Client: The target is a DUF4440 domain-containing protein from Hyphomicrobiales. How does the starting minibinder sit on it?

Target sequence: MSVLKEKLFDLEEGFWEGDAEFYRLNADEKCLVAFPGMVEVLENEALAGTVKQDDRWKDVTFSAQKLLCPAPTVAVIAYEATARKADGEPQRSSVTSGYIDRDGKWKLAWHHHTPLS

Starting binder: SSRERNKEIFERLIRNHADDLEYAREKLAGNPEVKKLREEILEYVEVYRTKGKPAGSFDFFDLLARFRMAVRKNR

Backbone model:
Amino acid sequence: MSVLKEKLFDLEEGFWEGDAEFYRLNADEKCLVAFPGMVEVLENEALAGTVKQDDRWKDVTFSAQKLLCPAPTVAVIAYEATARKADGEPQRSSVTSGYIDRDGKWKLAWHHHTPLS
Amino acid sequence: SSRERNKEIFERLIRNHADDLEYAREKLAGNPEVKKLREEILEYVEVYRTKGKPAGSFDFFDLLARFRMAVRKNR
Repeated sequence: MSVLKEKLFDLEEGFWEGDAEFYRLNADEKCLVAFPGMVEVLENEALAGTVKQDDRWKDVTFSAQKLLCPAPTVAVIAYEATARKADGEPQRSSVTSGYIDRDGKWKLAWHHHTPLS
Repeated sequence: SSRERNKEIFERLIRNHADDLEYAREKLAGNPEVKKLREEILEYVEVYRTKGKPAGSFDFFDLLARFRMAVRKNR
């Protein structure tokens, strides 16, 4: 449990700070994405395609981290995030992400992300 | 095809924010937060359309969400 939790939160940090290759390697074939005002199922290439390495989140910290495993190959994490863009003030978000175990490798399969005002 | 589907998703996302983008340009040009967010969105759009890469990073979706919130607070 704690080993998996640590692994998944390490992966999650990569989706905040990592590059397009990180997305290609670690997102599943399709990923359900939900933000305020938009809900889409995106293919891996669509999700990775406009990641701008020089404009990623910095100083990402997670709090209130929870893990739930509804099945042996399915894990859901939930957390609050604080992060900033290079010159910006810290911003807060509430997040839930789902992961699926594909032959021993955990892949992101959904991401629900709510910016907090 | 996958490319056609991804283009449809991207264009739908932009269409769904078109009214807010126009309102921001016309009515909120003096609001620095709204102006910055709008400019960032247009930069993503230009990259997508000129380089033909799929859109849809979490950064772009977060940007759209924050823009929508900022515009609607100021309508």

Consultant: Every structure and outcome here is computed, not measured in a lab. The binder's third helix lays Phe58 and Phe61 against a hydrophobic patch around the target's Val33 and Phe35, while its Asp59 forms salt bridges with target Arg56 and Lys85. Its first helix runs past target Glu40, Leu42 and Glu43.

Client: What happens with Phe58His, Phe61His, Ala65Gly and Arg66Tyr together?

Consultant: Predicted affinity falls sharply, and the variant has no reliable placement. Polar rings replace both phenylalanines, glycine can loosen the helix, and the arginine that hydrogen-bonds to target Gln91 and Ser93 is gone. Any of these could contribute.

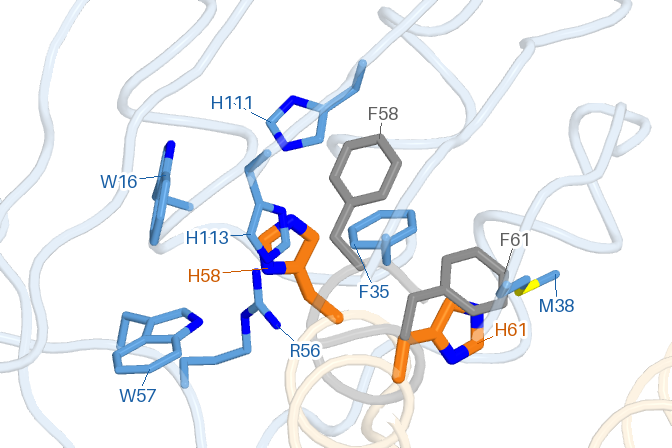
Phe58His and Phe61His near target Phe35, Met38 and His111, with old side chains gray, new ones orange and target residues blue. Here and below, any dashes link polar atoms that lie close in one sampled model; the description keeps to bonds found in a majority of the models.

Client: And Phe58Leu alone?

Consultant: It underperforms the starting design in silico. Phe58 nestles among target Phe15, Tyr23, Val33, Phe35, Leu47, Leu108 and His111. The smaller leucine may anchor this design less well, though its position is uncertain.

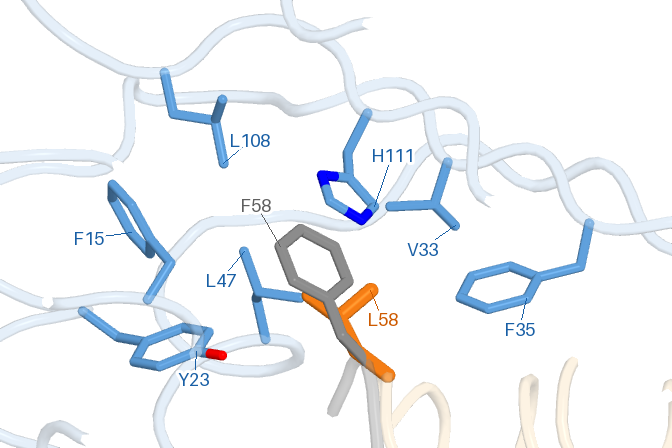
Phe58Leu with target Phe15, Tyr23, Phe35 and Leu108.

Client: What about Ile9His in the first helix?

Consultant: The calculation strongly disfavors it. Isoleucine rests against target Glu40 and Leu42, and a polar ring plausibly suits that leucine poorly. No dependable pose emerges to confirm this.

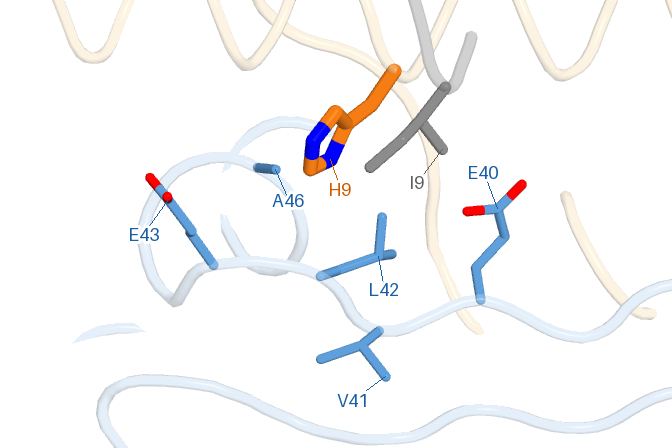
Ile9His near target Glu40 and Leu42.

Client: How do Pro54Tyr, Gly56Leu, Ser57Tyr and Arg68Glu fare as a set?

Consultant: They are expected to reduce affinity. The binder's loop originally meets target Ala46 and Gly49 through Pro54, and Thr50 through Gly56's backbone. The variant's docking is unresolved, and no single mutation can be blamed.

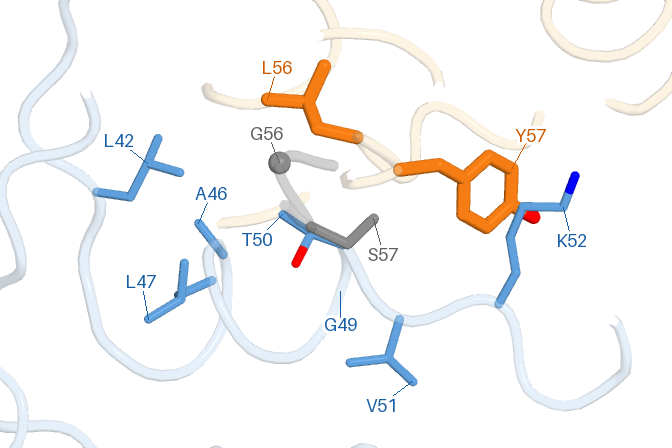
Ser57Tyr and Gly56Leu near target Leu42, Thr50 and Val51.

Client: What does Phe61Leu do?

Consultant: Predicted affinity falls. The ring spans target Val33, Phe35, Met38 and Leu42. Leucine probably covers less of that surface, but the model cannot settle on a pose.

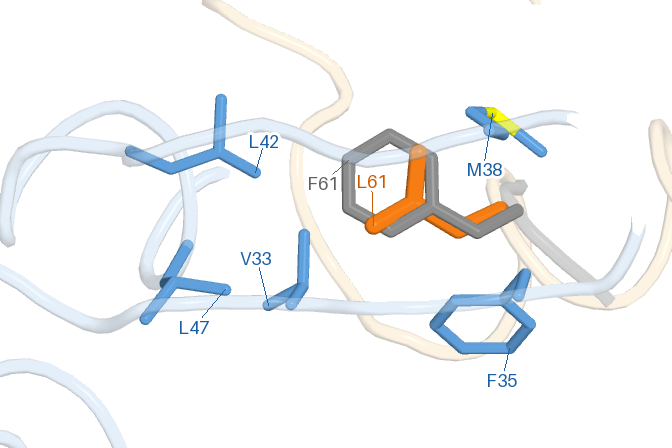
Phe61Leu facing target Val33, Phe35, Met38 and Leu42.

Client: And Phe61Tyr?

Consultant: Predicted affinity holds steady. Tyrosine touches the same target residues, suggesting that the ring matters and the hydroxyl adds little. Phenylalanine stays.

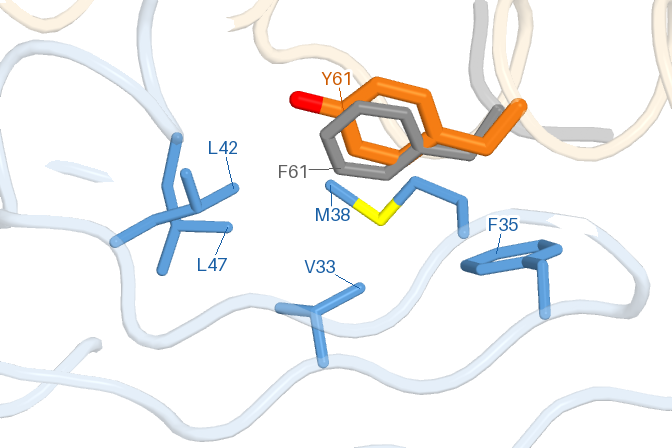
Phe61Tyr with target Val33, Phe35, Met38 and Leu42.

Client: What about Tyr44Trp in the second helix?

Consultant: It performs about the same in silico and is not kept. Tyrosine's contact with target Lys52 disappears, while binder His17 picks up target Met38 and Phe61 picks up Glu40, perhaps compensating.

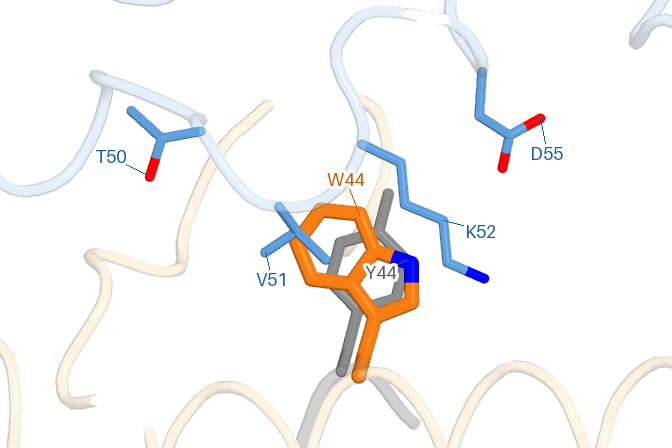
Tyr44Trp near target Lys52 and Asp55.

Client: Does Asn6Val change anything?

Consultant: It is disfavored by the calculation. Asparagine lies against target Ala46, and valine has no trustworthy placement. The contacts do not explain the loss.

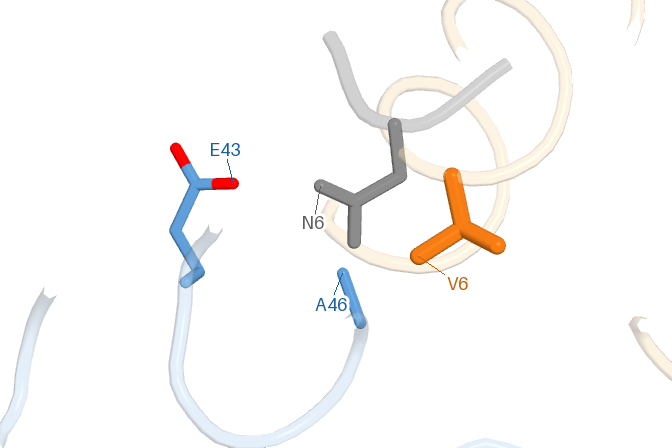
Asn6Val near target Glu43 and Ala46.

Client: And Ser2His?

Consultant: Predicted affinity hardly moves, so serine stays. Histidine gives up the hydrogen bond to target Glu43 and finds no lasting partner, implying that this bond contributes little.

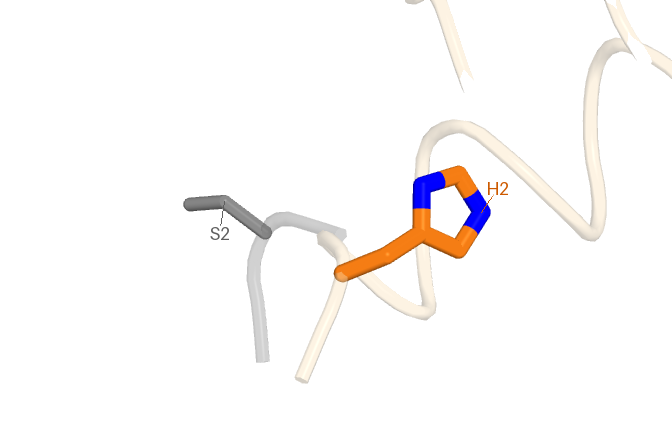
Ser2His, with the old binder laid onto the new pose and no target residue close enough to draw.

Client: What about Asn6Phe, Arg12His, Asp62Pro and Ala65Leu?

Consultant: This variant badly underperforms in silico, with no clear docking. It removes Arg12's salt bridge to target Glu40, puts proline inside the third helix and adds bulk where Ala65 meets target Pro36 and Pro115. These effects cannot be separated.

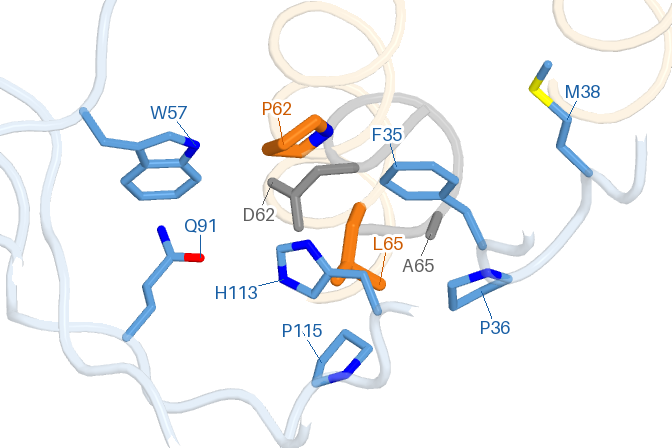
Asp62Pro and Ala65Leu near target Pro36, Trp57 and Pro115.

Client: How does Arg12Tyr do by itself?

Consultant: It is expected to reduce affinity. The pose is uncertain, but neutral tyrosine cannot replace arginine's charge pairing with target Glu40, which is a likely cause.

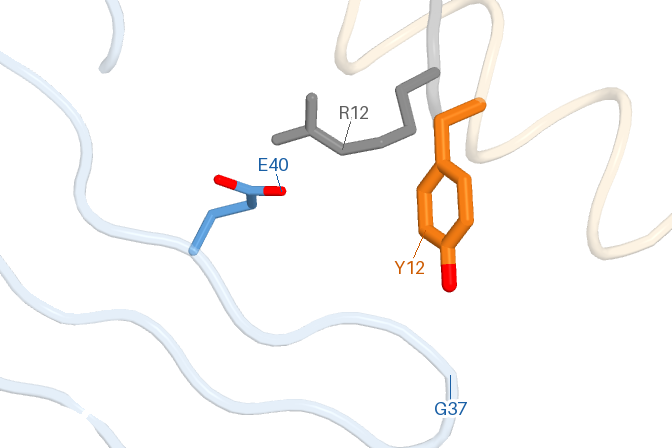
Arg12Tyr near target Gly37 and Glu40.

Client: And Gly56Leu by itself?

Consultant: Predicted affinity rises sharply, making this the best design so far. The backbone hydrogen bond to target Thr50 survives, and the new side chain reaches target Leu42, probably burying hydrophobic surface that glycine leaves uncovered. The accompanying mutations evidently masked this benefit in the earlier set.

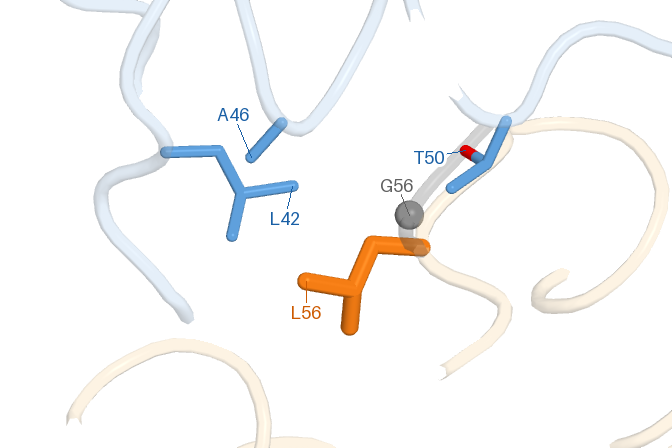
Gly56Leu with target Leu42, Ala46 and Thr50.

Client: What does Phe58Leu do with Leu56 in place?

Consultant: Now it is favored by the calculation and joins the best design so far. Leucine keeps target Tyr23, Val33, Phe35, Leu47 and His111 but loses Leu108. Binder His17, Ala55 and Phe61 gain target Met38, Thr50 and Glu40 respectively, while Ala65 leaves target Pro36. Since this mutation was disfavored beside Gly56, Leu56 may supply enough anchoring for a smaller residue to settle in.

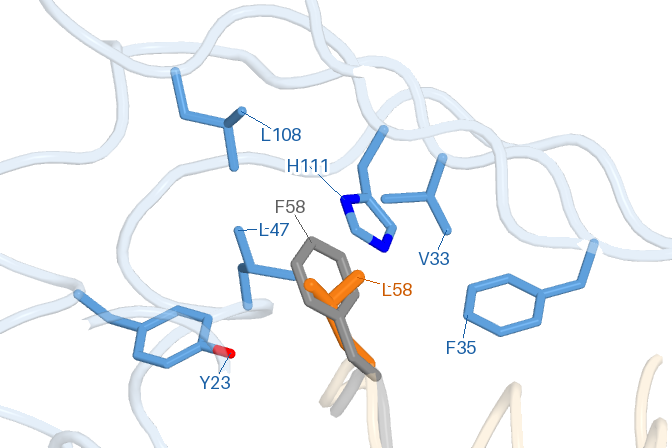
Phe58Leu among target Tyr23, Val33, Phe35, Leu47 and His111.

Client: What if Ser2Glu, Ile9Tyr, Leu58Tyr and Phe61Tyr are added?

Consultant: Predicted affinity falls steeply, and no convincing pose remains. Glu2 could repel target Glu43, and tyrosines at binder positions 9 and 58 could crowd their sites. Phe61Tyr was neutral alone in the starting design, but the cause here is not isolated.

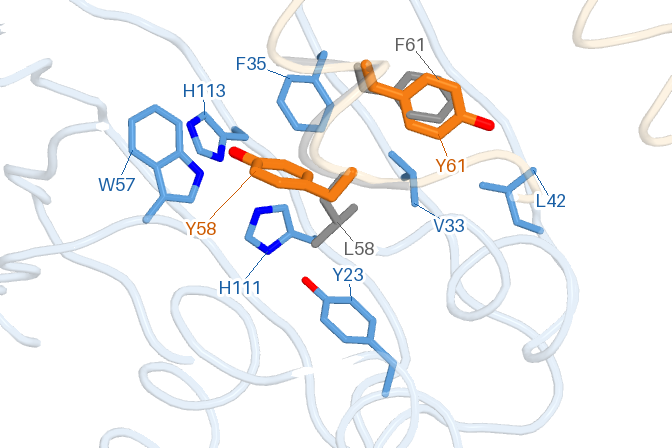
Phe61Tyr and Leu58Tyr near target Tyr23, Phe35 and His111, with the variant laid onto the earlier design's pose.

Client: How about Glu46Asp, Lys53Ile, Asp62His and Arg72Glu?

Consultant: Together they outperform the best design so far in silico, and all are carried forward. His62 keeps aspartate's contacts with target Phe35 and Trp57 and adds His113, a reasonable setting for a ring. Ile53 just grazes target Thr50, while binder positions 46 and 72 make no lasting contact before or after. His62 is a plausible contributor, but the credit belongs to the set.

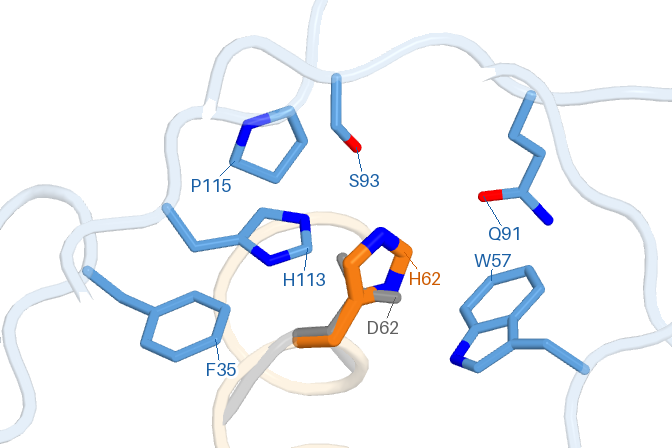
Asp62His near target Phe35, Trp57 and His113.

Client: And Asn16Pro, Ser57Asn, Phe61Leu and His62Tyr?

Consultant: The calculation disfavors them. Asn57 gains hydrogen bonds to target Thr50 and Tyr62 reaches target Pro115, but Leu61 loses target Met38, Glu40 and Leu42. Binder Ala55 and Arg66 also lose packing, and Pro16 may strain the first helix. The result fits Phe61Leu's earlier showing without proving it responsible.

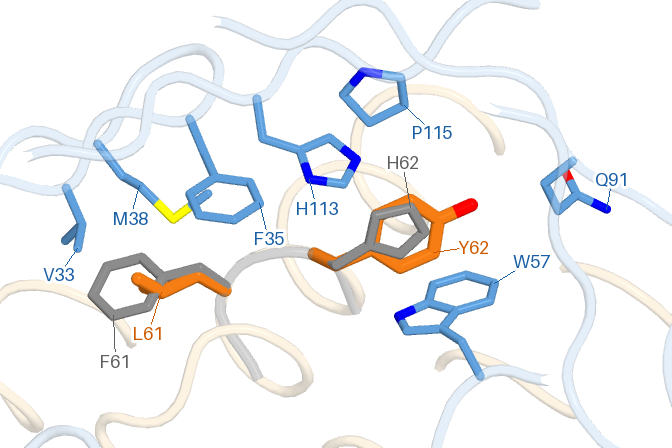
His62Tyr and Phe61Leu near target Phe35, Met38, Trp57 and Pro115.

Client: What does Leu56Met do?

Consultant: Predicted affinity is essentially unchanged, so leucine stays. Methionine likewise touches target Leu42 and Ala46 and keeps the backbone bond to Thr50, suggesting that either hydrophobic side chain serves.

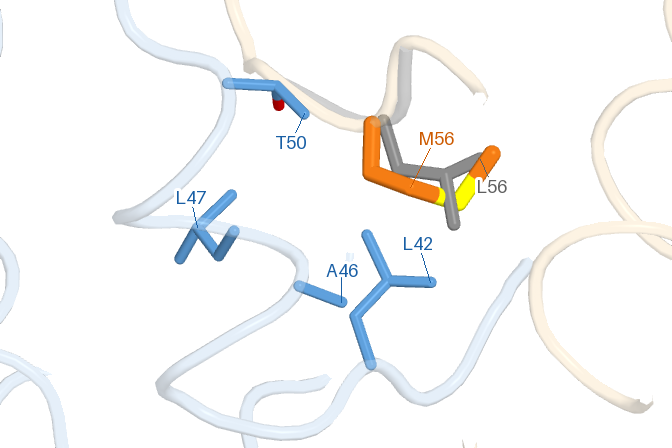
Leu56Met with target Leu42, Ala46 and Thr50.

Client: Which design is best overall?

Consultant: The one carrying Glu46Asp, Lys53Ile, Gly56Leu, Phe58Leu, Asp62His and Arg72Glu. It far outperforms the start in silico, and its interface is predicted with confidence.

Final binder: SSRERNKEIFERLIRNHADDLEYAREKLAGNPEVKKLREEILEYVDVYRTKGIPALSLDFFHLLARFRMAVEKNR

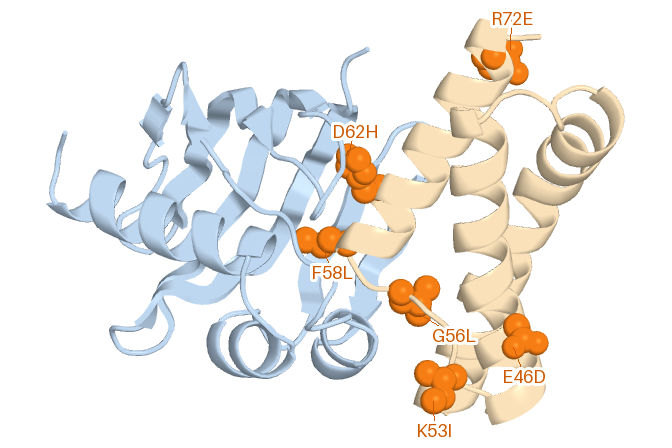
The final complex, with the target pale blue, the binder pale orange and side chains that differ from the start as orange spheres.

Client: So what does this target want from a binder?

Consultant: The predictions favor hydrophobic coverage of its Val33, Phe35, Met38, Leu42 and Leu47. On the binder, that means leucine or methionine at 56, phenylalanine or tyrosine at 61, and leucine at 58 once Leu56 is present. They also favor keeping Ile9, Asn6 and a positive Arg12 opposite target Glu40.

Around that core, binder His62 lies against target Trp57 and His113, Asp59 pairs with target Arg56 and Lys85, and Arg66 hydrogen-bonds to target Gln91, though none is tested alone. Binder positions 2 and 44 appear more forgiving. The predictions argue against histidine at 9, leucine at 61 and losing the charge at 12, and they give reason for caution with prolines inside helices or several polar rings in the hydrophobic patch.